Designing a nanobody against an ArsR family regulator

A tryptophan on one of the target's helices is the landmark of this site, which also includes a helix bearing two aspartates and a loop containing two prolines. The target is an ArsR family transcriptional regulator from Thermoprotei, and the binder is a nanobody.

Target sequence: MRRPVPIEALIMDLIRDKGDMWFNDLMQALRAWYPDVTEKEVLMALMRLELSRLIIVQKVVRKDGATYHIRVVKD

Starting nanobody: EVQLVESGGGVVQPGGSLRLSCAASGFTFSRRSMYWYRQAAGIERELIASITDTSYTYYVDSVKGRFTISRDNSENTMYLQMNSLRAEDTGLYYCASLNLRAMYRSGKLSLYWGQGTLVTVSS

Co-folded model of the target and the binder:
Amino acid sequence: MRRPVPIEALIMDLIRDKGDMWFNDLMQALRAWYPDVTEKEVLMALMRLELSRLIIVQKVVRKDGATYHIRVVKD
Amino acid sequence: EVQLVESGGGVVQPGGSLRLSCAASGFTFSRRSMYWYRQAAGIERELIASITDTSYTYYVDSVKGRFTISRDNSENTMYLQMNSLRAEDTGLYYCASLNLRAMYRSGKLSLYWGQGTLVTVSS
């Protein structure tokens, strides 16, 4: 599927604009523009960005299961 | 107001090189991802490269290894170094950035665009 904006760049712009995001809120935002984006696809993009030391992905365990909190690495 | 101004286009022979520039104003350039698109005659405008605010890069396969995107945040300028140019690289080259405010309001992708700079690769 062709996307006019790469998902990693869109994610960075969103998180930079908001400061931090919960994974469910990130998914909701991305799906407004890319309705068929999957959680696996987004998690893989987040892992690539985290491996490049651009963001921090923190796993958070709640009574409903695990989720993620994402924030930008400060310089 | 947001302005994006491309420059550096021209006529070159196959195998040649050009360096494009995109001067940006009206937003905090250092905090935003930037994009290069190109449009050949009769074809939809296509993404060719992007660079995040932290210099994470993406290239489409057709330009990988030949084109290098970069940015200078102190000059509010993005660059595209194009090497080993081919006839199929001919087209109008645009820089772009996301219009996040419009995207939040409308739920549609929205970009700011420059006017484009023409690259012609011919013998």

All structures and rankings here come from computer models, so each is a prediction and none is a measurement. Residues are numbered sequentially along each chain, without an antibody numbering scheme. Each mutant is built on the best design so far and compared with it.

Mutant 1. Q: Binder Leu98, in CDR3, rests against target Val5 and Asp13. What does L98R do? A: It ranks far lower, and the model finds no reliable placement for the nanobody. Although Asp13 offers an opposite charge, arginine is probably too long and polar for this space.

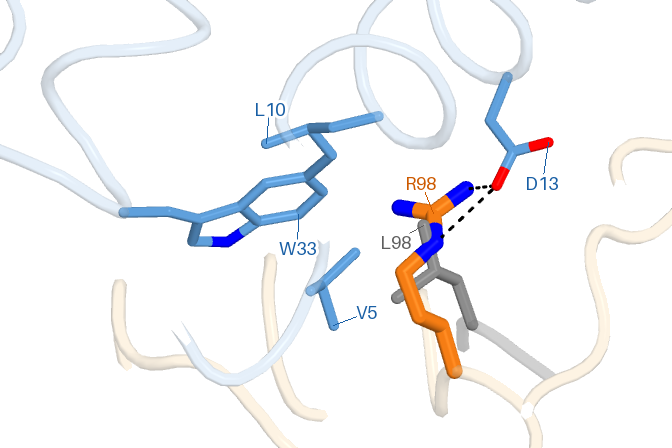
L98R beside target Val5, Leu10, Asp13 and Trp33, with the old side chain gray, the new one orange and target residues blue. Dashes in these pictures mark polar contacts in a single prediction; a bond that most other predictions lack is treated as absent in the text.

Mutant 2. Q: Binder Ser33 (CDR1) hydrogen-bonds to target Asp13 and the Ala9 backbone, Ser50 (CDR2) touches target Pro6, and Leu100 (CDR3) meets target Asp13 and Asp17. How do S33N, S50K and L100F fare together? A: They rank far lower, leaving the binding arrangement uncertain. Three larger side chains may crowd the interface, but none can be singled out.

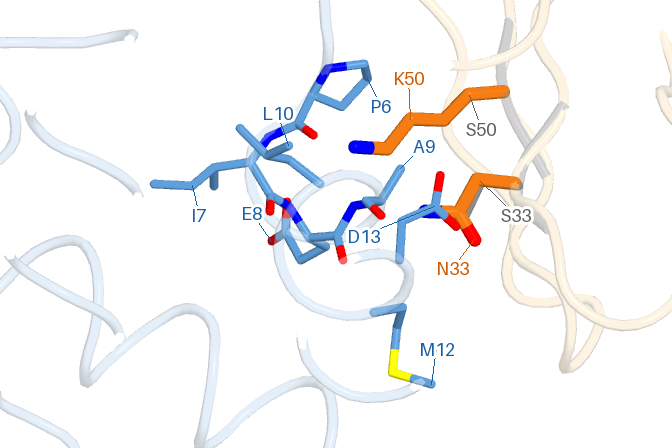
S33N and S50K laid onto the earlier design's pose, near target Pro6, Ala9 and Asp13.

Mutant 3. Q: In CDR3, Leu109 lies against target Pro4, Trp33 and Tyr34. What follows from L109P? A: The mutant ranks lower. Proline touches target Ala32 and Trp33 but gives up Pro4 and Tyr34, and binder Tyr104 loses contact with Trp33. A shorter reach and a constrained backbone probably shift the loop.

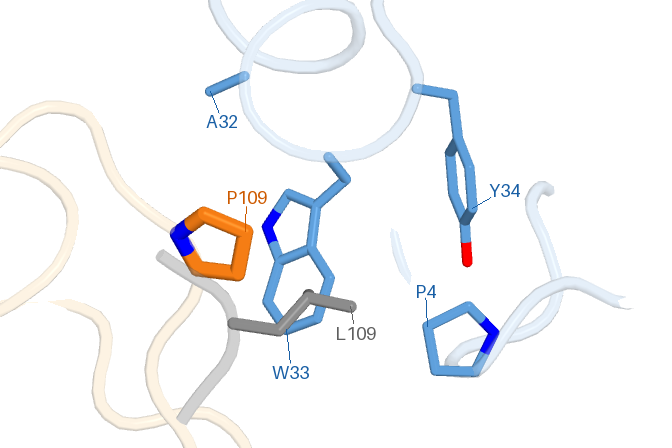
L109P with target Pro4, Ala32, Trp33 and Tyr34.

Mutant 4. Q: Within CDR3, Leu100 touches target Asp13 and Asp17, and Leu111 touches target Val5. Binder Tyr104 contacts target Leu14, Lys18 and Trp33 and hydrogen-bonds to Asp17. What about combining L100P, Y104F and L111Y? A: This ranks far lower, with no dependable model of the complex. A stiffened backbone, the missing hydroxyl or added bulk could each contribute.

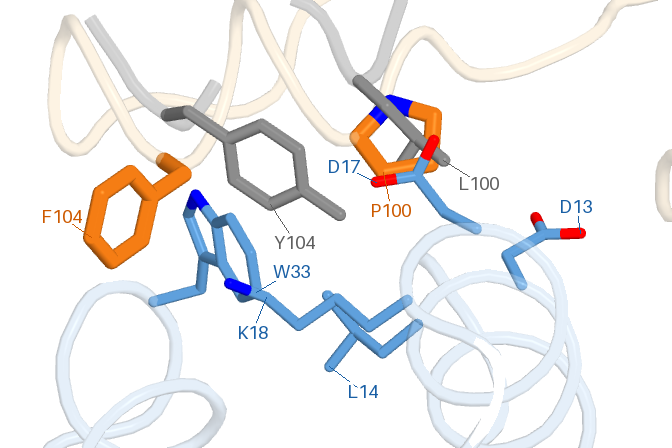
Y104F and L100P near target Asp13, Leu14, Asp17, Lys18 and Trp33.

Mutant 5. Q: Binder Ser50 touches target Pro6. What happens when S50G removes its side chain? A: The result ranks lower. Glycine makes no lasting contact, and binder Ser33 and Thr52 lose their interactions with target Ala9. The serine may help seat its neighbors.

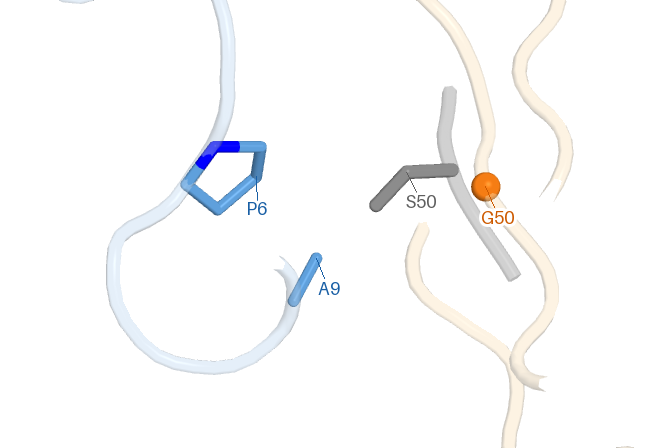
S50G beside target Pro6 and Ala9.

Mutant 6. Q: Binder Ser33 hydrogen-bonds to target Ala9 and Asp13. In CDR3, Met103 leans on target Trp33, which binder Lys108 only grazes. Where do S33T, M103L and K108P land? A: Together they rank far lower, and the nanobody cannot be placed with confidence. Proline might distort CDR3, though this mutant cannot separate the three effects.

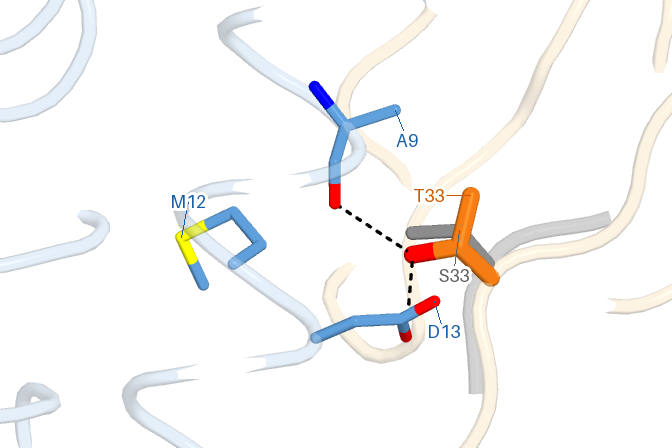
S33T with target Ala9, Met12 and Asp13.

Mutant 7. Q: Binder Arg31 (CDR1) lies against the like-charged target Arg16 and hydrogen-bonds to its backbone. Tyr56 (CDR2) covers target Glu8, Leu49, Ser52 and Leu54, while binder Leu109 meets target Pro4, Trp33 and Tyr34. What comes of R31F, Y56S and L109G? A: The trio ranks lower. Phenylalanine still touches Arg16, serine has no stable partner, and glycine makes only a backbone hydrogen bond to target Ala32. Lost packing probably outweighs any relief of charge repulsion.

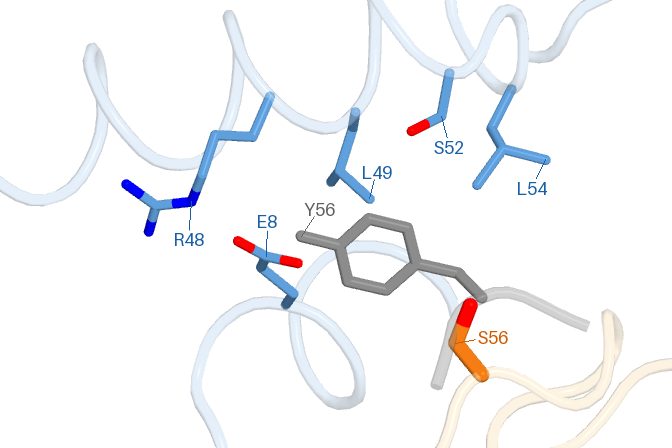
Y56S near target Glu8, Arg48, Leu49, Ser52 and Leu54.

Mutant 8. Q: Binder Thr54 (CDR2) touches target Leu54, binder Leu100 spans target Asp13 and Asp17, and binder Leu109 meets target Pro4, Trp33 and Tyr34. How do T54F, L100I and L109M compare? A: They rank about level and are not kept. Phenylalanine adds target Asp75, isoleucine retains only Asp17, and methionine keeps its predecessor's partners. Binder Tyr104 loses its hydrogen bond to Asp17, so gains and losses may cancel.

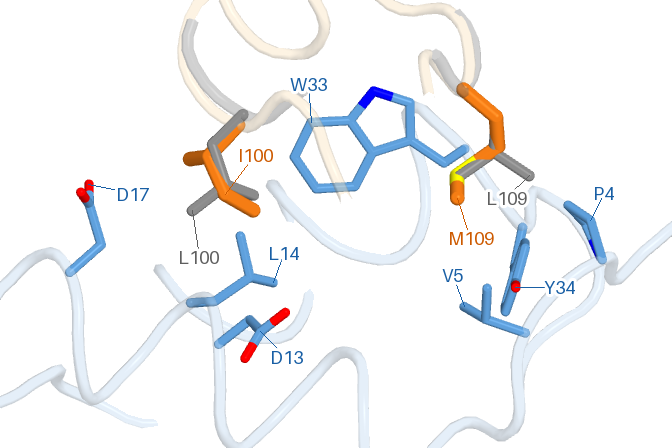
L109M and L100I with target Pro4, Asp13, Asp17, Trp33 and Tyr34.

Mutant 9. Q: Binder Ser33 bonds to target Ala9 and Asp13, binder Met103 touches target Trp33, and Ser106 (CDR3) has no regular partner. What do S33T, M103L and S106G yield? A: This combination ranks lower. Threonine keeps the Asp13 bonds and trades the Ala9 bond for packing, while leucine touches target Leu14 and Trp33. Binder Tyr35 and Ser50 lose target Pro6, which may contribute. The steeper fall of mutant 6 now points tentatively to K108P.

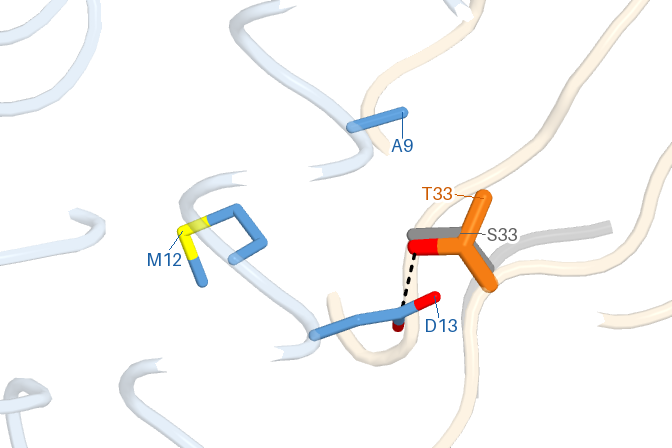
S33T beside target Ala9, Met12 and Asp13.

Mutant 10. Q: Binder Met103 rests on target Trp33. What is the effect of M103I alone? A: Isoleucine ranks lower. It still reaches Trp33, but binder Leu98, Leu100 and Tyr104 lose target Val5, Asp13 and Trp33, respectively. A branched side chain may fit the loop less well than flexible methionine.

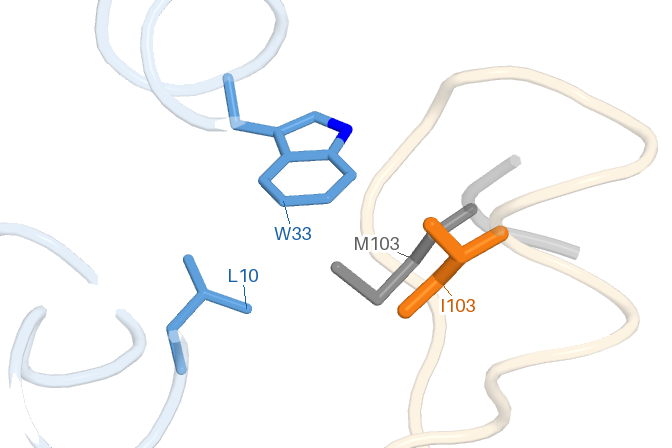
M103I with target Leu10 and Trp33.

Mutant 11. Q: Binder Tyr104 lies across target Leu14, Asp17, Lys18 and Trp33, hydrogen-bonding to Asp17. How does Y104Q do? A: It ranks lower. Glutamine only brushes Asp17 and Trp33, suggesting that a polar tip cannot replace the ring's broad surface.

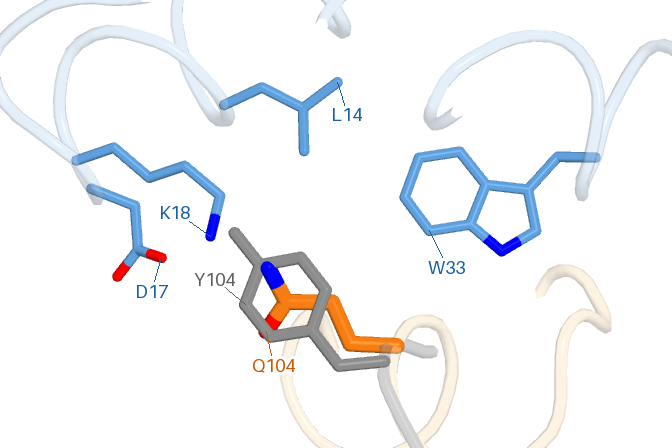
Y104Q near target Leu14, Asp17, Lys18 and Trp33.

Mutant 12. Q: Binder Leu109 sits against target Pro4, Trp33 and Tyr34. What does L109F do? A: The mutant ranks higher and becomes the best design so far. Phenylalanine keeps those partners and adds target Val5, while binder framework residue Tyr37 picks up target Met1. The larger ring probably fills this nonpolar, aromatic patch more completely.

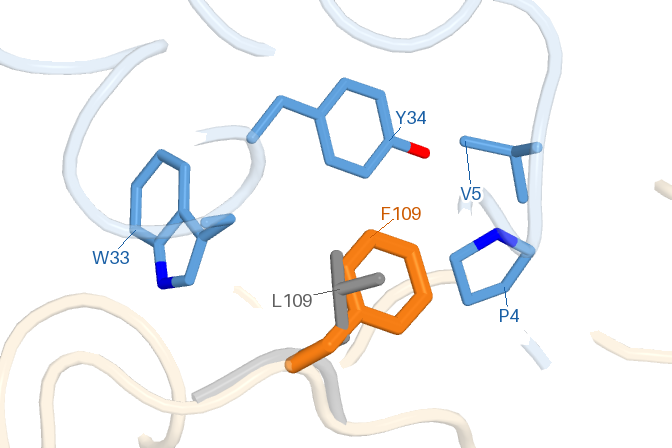
L109F with target Pro4, Val5, Trp33 and Tyr34.

Mutant 13. Q: Ser55, in CDR2, has no sustained contact with the target. What happens with S55D? A: The ranking hardly moves, and serine stays. Aspartate also finds no partner, which may explain the indifference, although the contact between binder Tyr37 and target Met1 disappears.

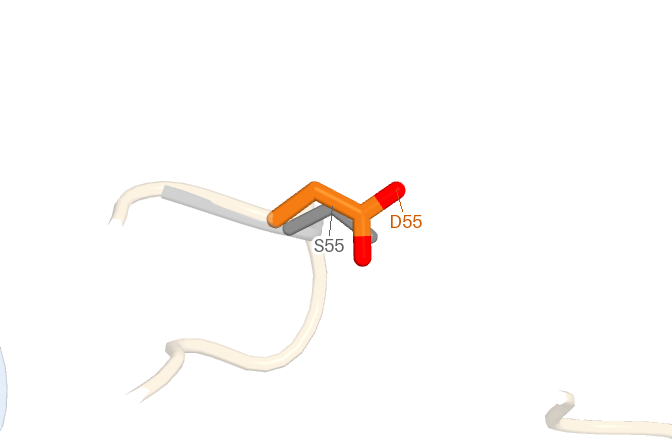
S55D, with no target residue close enough to draw.

Mutant 14. Q: Binder Ser50 lies next to target Pro6. How does S50E fare? A: Glutamate ranks far lower. It touches target Pro6 and Ala9, while binder Leu98 loses target Val5 and binder Tyr37 loses target Met1. Pressing a longer, charged side chain against nonpolar residues is probably costly.

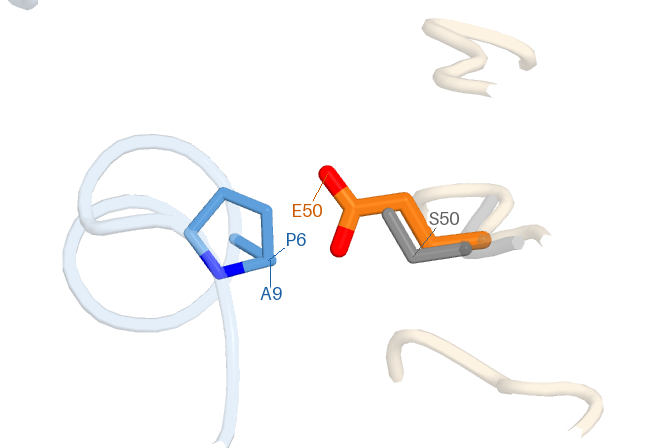
S50E beside target Pro6 and Ala9.

Mutant 15. Q: Binder Thr28 (CDR1) has no regular partner, Ser33 bonds to target Ala9 and Asp13, and Thr52 (CDR2) touches target Ala9 and Met12. What comes of T28I, S33T and T52L? A: The set ranks higher, and all three are carried forward. Threonine fits against Ala9 and keeps the Asp13 bonds. Leucine retains Ala9 and Met12, adds target Glu8 and bonds through its backbone to target Arg16. Fuller packing along this helix is a plausible reason, but no substitution can take sole credit.

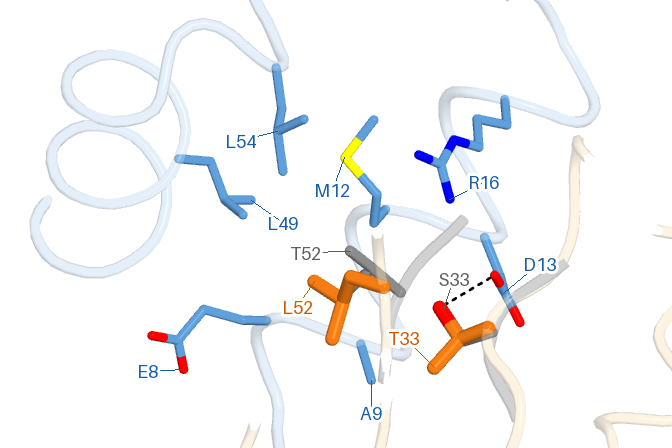
T52L and S33T near target Glu8, Ala9, Met12, Asp13 and Arg16.

Mutant 16. Q: Binder Met103 still touches target Trp33. What does M103L do by itself? A: It ranks lower. Leucine keeps that contact, and binder Arg31 gains a backbone hydrogen bond to target Arg16, so the contacts do not explain the drop. As with isoleucine, branching may be a poorer fit.

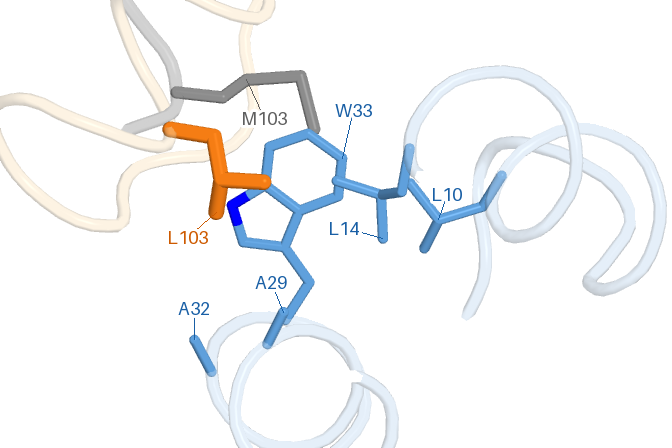
M103L with target Leu10, Leu14, Ala29, Ala32 and Trp33.

Mutant 17. Q: Binder Ser30 (CDR1) has no lasting contact, Leu98 now touches target Leu10 and Asp13, and binder Leu100 meets target Asp13 and Asp17. What about S30G, L98N and L100D? A: They rank far lower, and no trustworthy complex emerges. Lost nonpolar packing and a negative charge beside two target aspartates are likely causes, though their shares are unknown.

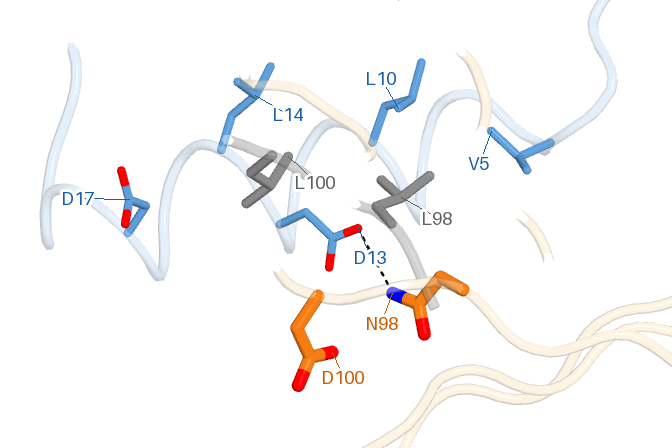
L98N and L100D near target Val5, Leu10, Asp13, Leu14 and Asp17.

The best design overall is mutant 15, which carries T28I, S33T, T52L and L109F. It ranks far higher than the start, and its interface is predicted with moderate confidence.

Final nanobody: EVQLVESGGGVVQPGGSLRLSCAASGFIFSRRTMYWYRQAAGIERELIASILDTSYTYYVDSVKGRFTISRDNSENTMYLQMNSLRAEDTGLYYCASLNLRAMYRSGKFSLYWGQGTLVTVSS

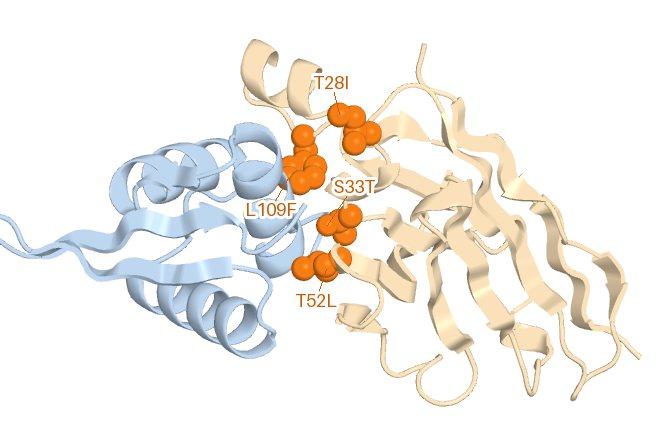
The final complex, with the target pale blue, the binder pale orange and side chains that differ from the start as orange spheres.

Around target Trp33, the predictions favor large nonpolar and aromatic side chains in CDR3: phenylalanine at 109, methionine at 103, and tyrosine at 104, which also hydrogen-bonds to target Asp17. Along the target helix from Glu8 to Asp17, they favor keeping binder Leu98 and Leu100, and adding Thr33 and Leu52, which rank higher as a group with Ile28. Beside target Pro6, binder position 50 does better with a small serine than with glycine or glutamate. The final model also has salt bridges from binder Arg32 to target Asp13 and from binder Glu44 to target Arg2, neither tested by substitution.

The predictions disfavor arginine at binder position 98, leucine or isoleucine at 103, glutamine at 104 and proline at 109. Combined substitutions also caution, less directly, against other prolines in CDR3, lysine at 50, aspartate at 100 and losing the ring of Tyr56. Although the site has several charged residues, the models favor close packing over the new charges tried at this interface.